Scientist: The target is bacterial serine acetyltransferase: MNWLNIYKEDLIRYNGHCNVFIRIWLFLYRKCCYENSSIFKVFYKIAFRLWSDRRGLEISTANPIGGGIYLGHAYNITINPNTRIGRNCNIHKGVVIGQENRGVRKGVPTIGNEVWIGINAAIVGNITIGDDVLIAPNTYVNRDIPSHSVVYGNPCIIKHRDCATEDYVSNKI

The starting nanobody, numbered sequentially along its chain, is: QLQLVESGGGLVQAGGSMRLSCAASRNTYDYTVGWHRQAPGKQRELVAKILEEYPNYADSVKGRFTISRDNTKNTVYLQMNSLKVEDTAVYYCAATDTTEDEDYWGQGTQVTVSS

This is the structural model for those sequences.
């Protein structure tokens, strides 16, 4: 099954240290994202919602996150359902990936591959974040971010860094 | 300073196709390069933009327009298919320096779609 391969990719990111809560969450998440049967999909969606609610994980199955997702300190993570997120990303506690309702950046983010999103970072609006981007904790991102960047602060500051996520995004698939 | 030159506009029948080009005076891979359009009496609106390999489209053009780039020529293209009369506008190329949040604009090229 295609979803089982992606689930295994997710587990690789944890290098054998995936706790039981997250292991079950990933299983339900990938099952719900890719299950074609309408009967089983309803049951797994209910289970997924109930399981997610235990830690405030507000992550929709409408647009599946790329393979090899790592949820760090997985509590209170909110991701707008229309967001696109690539492969080998880290999303940590308190992260918000949200919609902008006004102005030239009205809409939701598109996030590339190998993006490390620190605790309590907020990513908002119709912006594009490239590949190999390190977003420091508590950063507010409302601008396009090119690949190979370190991003910090509010308002955010963007610094170029080759291999920006080296030693942060580990056990990549 | 970064300079942008649009080309490829003109007259086309509804249902037809057209490709716009935006040639930059230097490498814009780390810039968000995009197309905006302004019809007479209307506000300028975003049509499509691309950062690196990541395109983004306005809802009104999704599935009909494709933005792409050729980094060897410092050029960004807008392929417009299934054109409609409401696509008639002046199309402007714009580039945004993502680190400085500065915009650069071309002079525009007219696209006219006849019924």

Colleague: Every structure and every effect on binding here is computed, not measured, with outcomes taken from a model's scoring of the predicted interface.

Scientist: The first step is T96Y in the binder's CDR3, where threonine has no steady contact with the target. What happens?

Colleague: The score is essentially unchanged, so the starting design remains the current lead. The tyrosine only grazes target R143, apparently too little to matter.

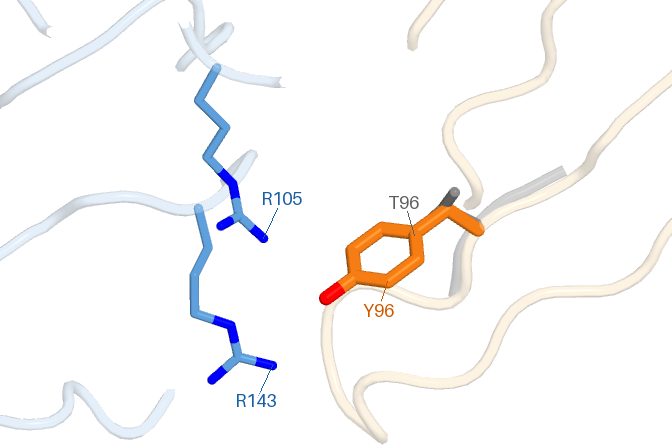
T96Y is shown near target R105 and R143, with the old side chain gray, the new one orange and target residues blue. Only one of the repeated predictions is pictured each time, with dashes for its possible hydrogen bonds; the text counts only contacts that most of the models share.

Scientist: What about N56K in CDR2? The asparagine hydrogen-bonds to target N126.

Colleague: That variant is far superior by the score and becomes the current lead. Lysine still bonds to target N126, rests against it, and adds hydrogen bonds to target T110 and the backbone of V108. Its long, flexible chain probably carries the amino group to acceptors that asparagine cannot reach.

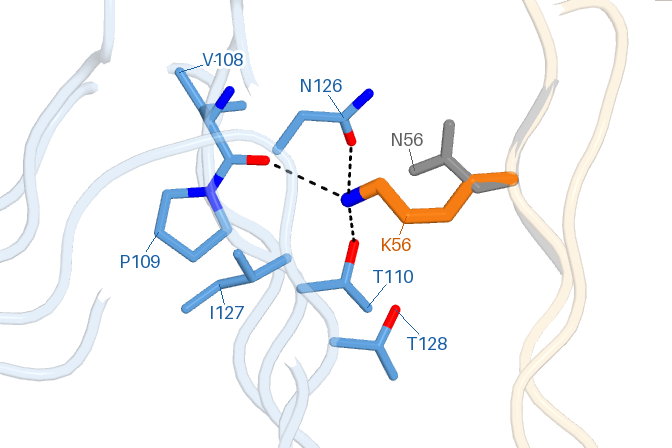
N56K is shown with target V108, T110 and N126.

Scientist: With that lysine in place, the next edit is T98S in CDR3. Threonine lies against target D144, and its backbone hydrogen-bonds to target R143.

Colleague: Serine is superior by the score, so the current lead now carries N56K and T98S. It keeps the bond to target R143 and gains one to the backbone of target D144. Losing the methyl group may let the hydroxyl turn toward that backbone. The gain comes despite losses elsewhere: binder L51 leaves target D144, binder T99 loses its backbone bond to target R143, and binder D101 loses its salt bridge with target R105.

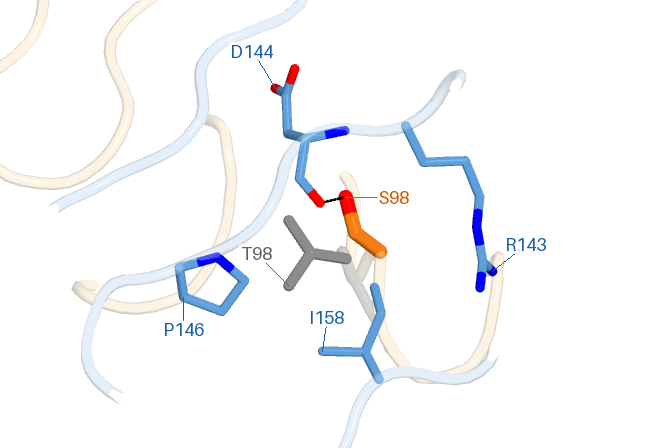
T98S appears beside target R143 and D144.

Scientist: How does K56S fare? The lysine bonds to target V108, T110 and N126, and nestles against the latter two.

Colleague: By the score it is far inferior to the current lead, and lysine stays. Serine retains only a hydrogen bond to target N126. It is polar, but presumably too short to span all three partners.

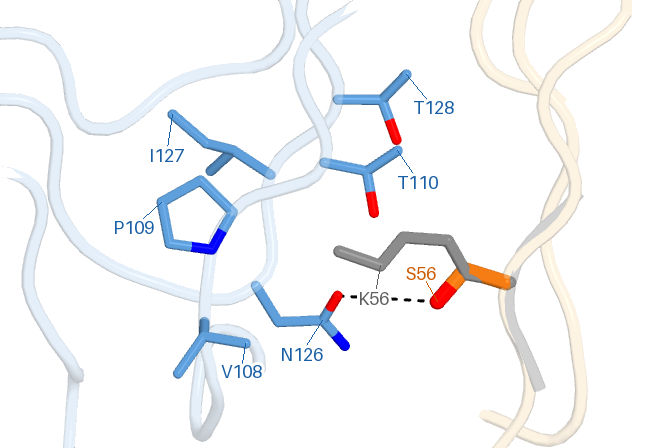
K56S is drawn with target V108, T110 and N126.

Scientist: Binder E52, in CDR2, lies against target P146 and S147 and hydrogen-bonds to both the side chain and backbone of S147. What does E52Y do?

Colleague: It scores as far inferior and is set aside. The model cannot place this variant reliably, so there are no new contacts to interpret. A carboxylate can accept hydrogen bonds through two oxygens, and a bulky ring with one hydroxyl may be unable to reproduce that arrangement.

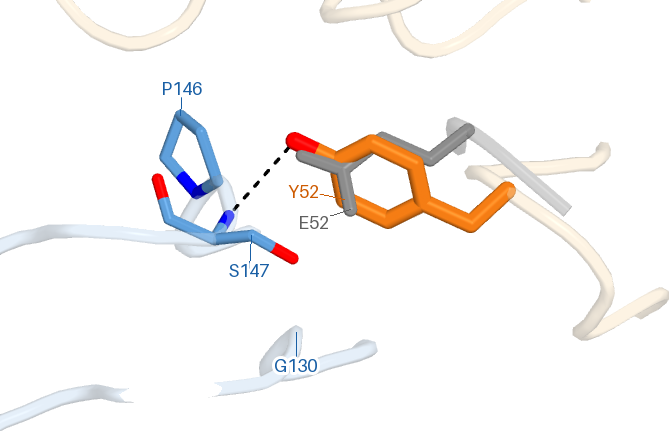
E52Y is shown near target P146 and S147.

Scientist: Next is S98D. The serine bonds to the backbone of target D144, while its own backbone bonds to target R143.

Colleague: The score puts aspartate far below the current lead, so serine remains. The bond to target R143 survives, but the one to D144 is gone. Aspartate instead presses against that acidic target residue, bringing two negative charges close together. Repulsion probably adds to the cost of the missing bond.

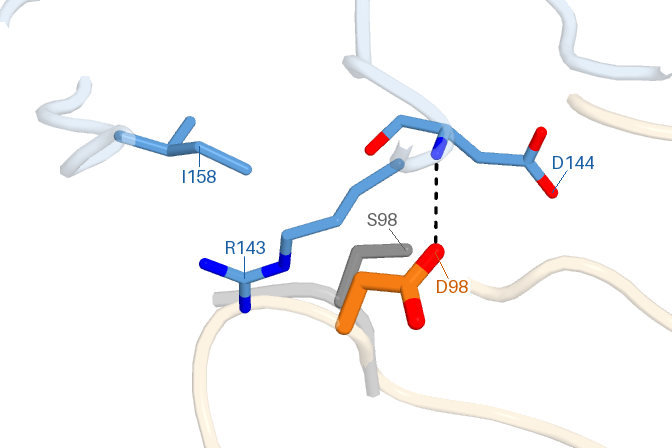
S98D appears with target R143 and D144.

Scientist: And K56T, replacing the lysine that links target V108, T110 and N126?

Colleague: Far inferior by the score, so the current lead holds. Threonine merely brushes target N126 and T128. Taken with serine and asparagine, this suggests that the position needs reach as well as a hydrogen-bond donor. Lysine's positive charge may also help, though these edits do not separate charge from length.

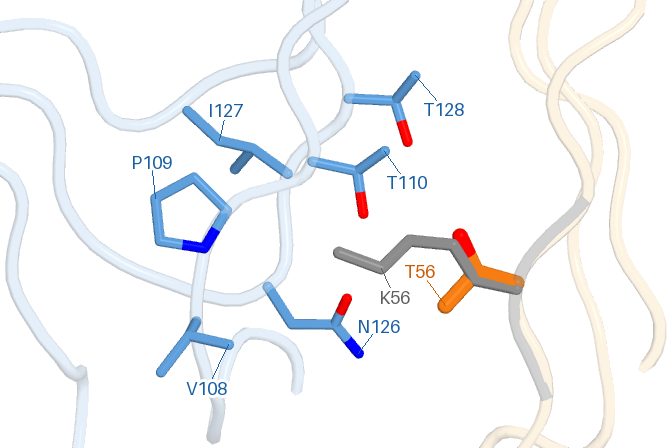
K56T is shown with target V108, T110, N126 and T128.

Scientist: In CDR2, binder Y54 rests on target G112, T128 and D131 and hydrogen-bonds to D131. What follows from Y54S?

Colleague: The result is far inferior by the score, and tyrosine is kept. Serine makes only a glancing contact with target T128. Binder L51 regains contact with target D144, but that evidently does not compensate. Serine has a hydroxyl too, yet it lacks the ring that likely both covers this patch and holds the hydroxyl within reach of target D131.

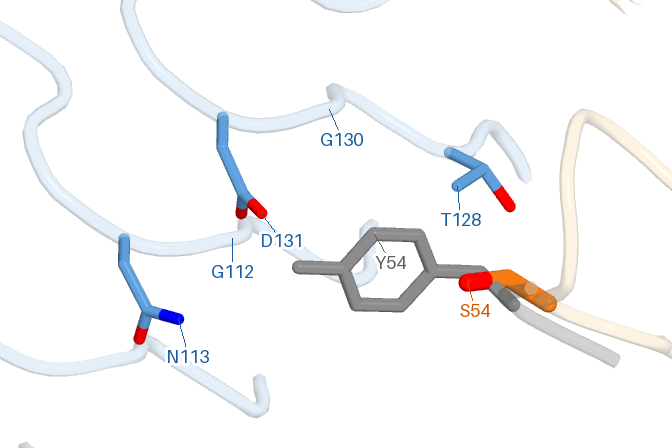
Y54S is drawn near target G112, T128 and D131.

Scientist: This step is D101G in CDR3. In the current lead, the aspartate just skims target R143.

Colleague: The two are about level by the score, and the edit is not carried forward. Glycine has the same faint contact with target R143. The salt bridge to target R105 is already absent from the current lead, so the side chain seems to contribute little.

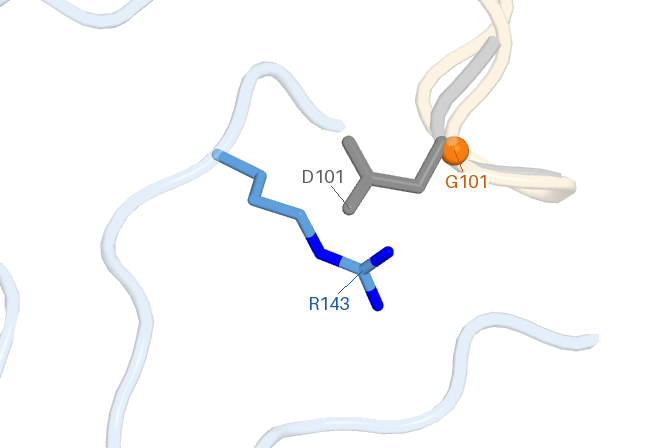
D101G is shown beside target R143.

Scientist: What about L51Y? That CDR2 leucine sits against target T128.

Colleague: Tyrosine proves far inferior by the score, so leucine stays. No dependable binding arrangement emerges, which leaves the result without an explanation from contacts. One possibility is that the larger, rigid ring does not fit the space beside target T128.

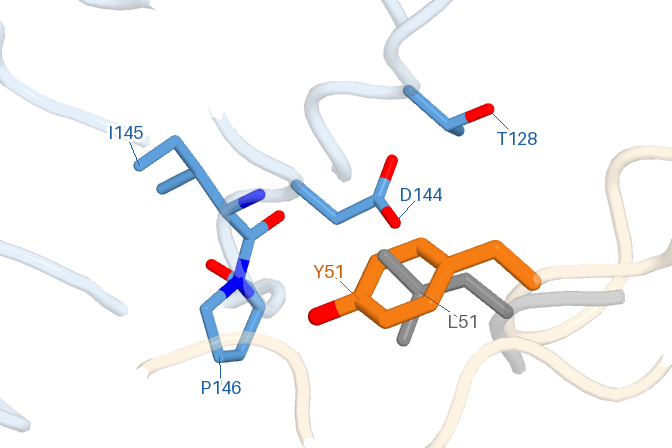
L51Y appears with target T128 and D144.

Scientist: Then comes D101P, at the aspartate that lightly touches target R143.

Colleague: This one is far inferior by the score and is dropped. Proline makes no lasting target contact, while binder L51 picks up target D144. Those small changes hardly explain the fall. Since glycine is tolerated here, losing the charge is an unlikely cause. More plausibly, proline's constrained backbone disturbs the shape of CDR3.

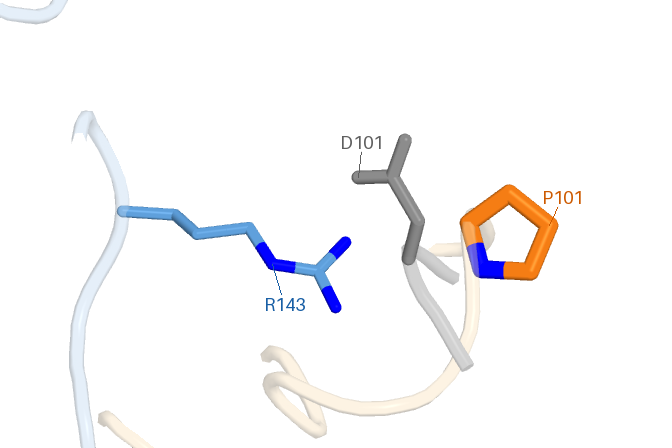
D101P is drawn next to target R143.

Scientist: How does Y54F compare? The tyrosine covers target G112, T128 and D131, with its hydrogen bond to D131.

Colleague: It is inferior by the score, though less severely than serine, and the current lead is unchanged. Phenylalanine lies against target T128 and G130 but has no hydroxyl to bond with D131. Together, the two edits suggest that the ring and the hydroxyl each contribute.

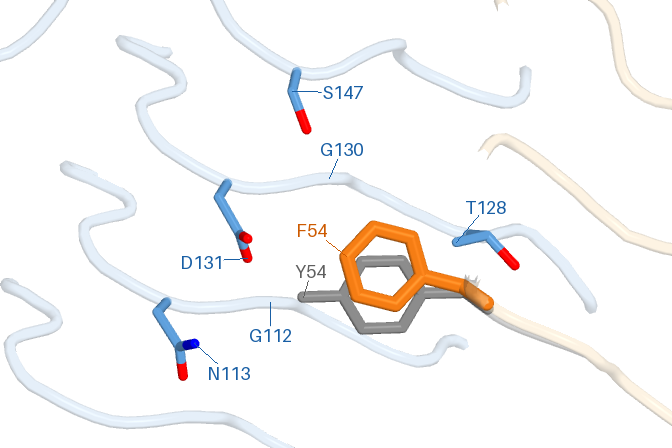
Y54F is shown with target T128, G130 and D131.

Scientist: Consider S98A, where serine has its hydrogen bonds to target R143 and D144.

Colleague: Alanine comes out inferior by the score and is not adopted. Its backbone still bonds to target R143, but the bond to the D144 backbone disappears. Alanine is essentially serine without the hydroxyl, so small size alone appears insufficient.

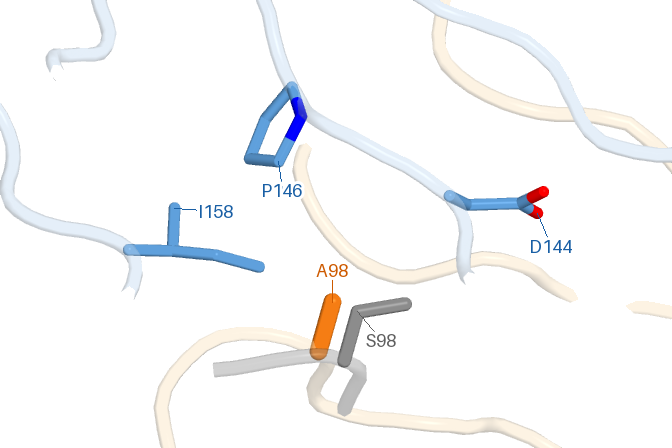
S98A appears near target D144 and P146.

Scientist: And S98L, starting from the same serine bonded to target R143 and D144?

Colleague: By the score, leucine is also inferior, so serine is retained. Leucine keeps the backbone bond to target R143 and leans on target D144 and P146, and binder L51 touches D144 again. The added packing apparently cannot repay the lost hydrogen bond.

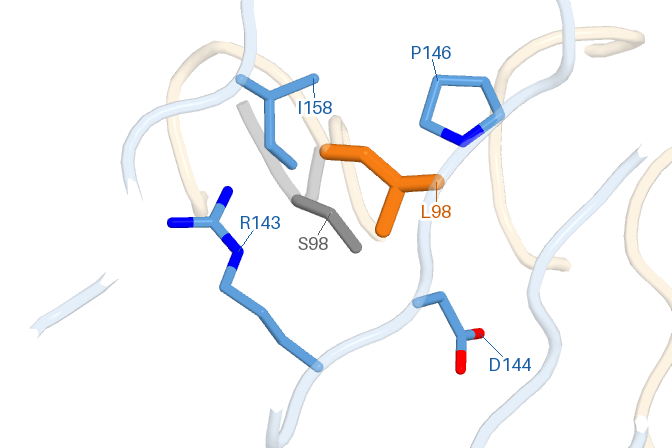
S98L is drawn with target R143, D144 and P146.

Scientist: What happens with S98Y, again replacing the serine that bonds to target R143 and D144?

Colleague: That variant is far inferior by the score, and the current lead stands. Tyrosine reaches target P146 and I158, and binder L51 contacts target D144, but both hydrogen bonds at binder position 98 are lost. The large ring may displace the loop, breaking even the backbone bond that the other residues tried here preserve.

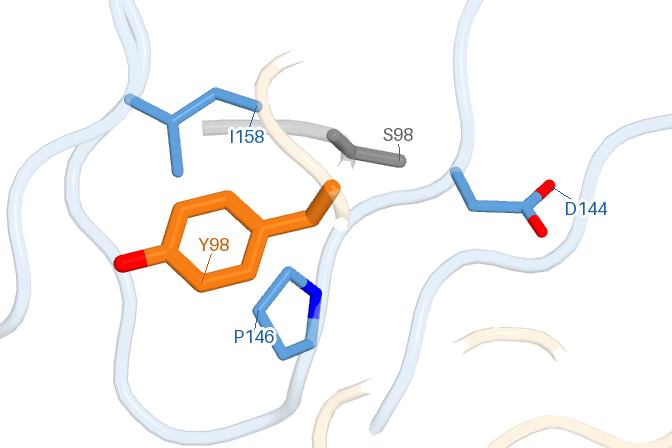
S98Y is shown with target D144, P146 and I158.

Scientist: Which design is best overall?

Colleague: The one carrying N56K and T98S. It is far superior to the start by the score, and its interface is predicted with moderate confidence. Its sequence is: QLQLVESGGGLVQAGGSMRLSCAASRNTYDYTVGWHRQAPGKQRELVAKILEEYPKYADSVKGRFTISRDNTKNTVYLQMNSLKVEDTAVYYCAATDSTEDEDYWGQGTQVTVSS

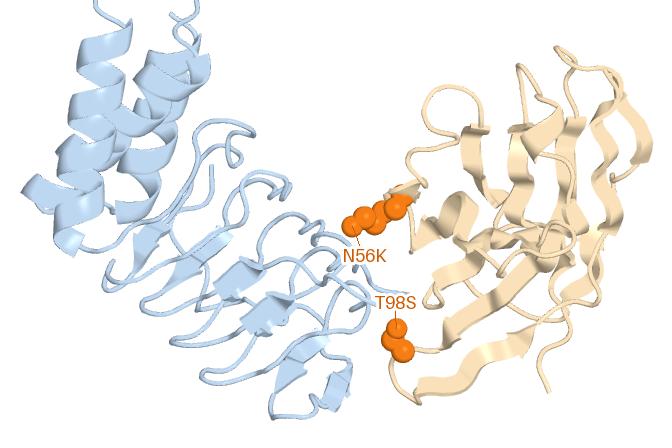
The final complex has the target in pale blue and the binder in pale orange, with the side chains changed by N56K and T98S as orange spheres.

Scientist: So what does this target want from a binder?

Colleague: The predictions favor well-placed hydrogen bonds to the target's loops, often to their backbone, with CDR2 carrying much of the interface. Binder position 56 does best with a long donor, lysine, reaching target V108, T110 and N126. Position 54 favors tyrosine, with its ring against target T128 and its hydroxyl at D131. Glutamate at binder position 52 suits target S147, and leucine at 51 fits against target T128, although each is compared only with tyrosine. In CDR3, position 98 favors a small hydroxyl side chain that can bond to the backbone of target D144.

Binder T32 and K49 also hydrogen-bond to target D144 and the backbone of N126, respectively, but no edit tests them. On the binder, the predictions argue against short side chains at 56, losing the ring or hydroxyl at 54, tyrosine at 51 or 52, proline at 101, and bulk or negative charge at 98, beside the target's acidic D144.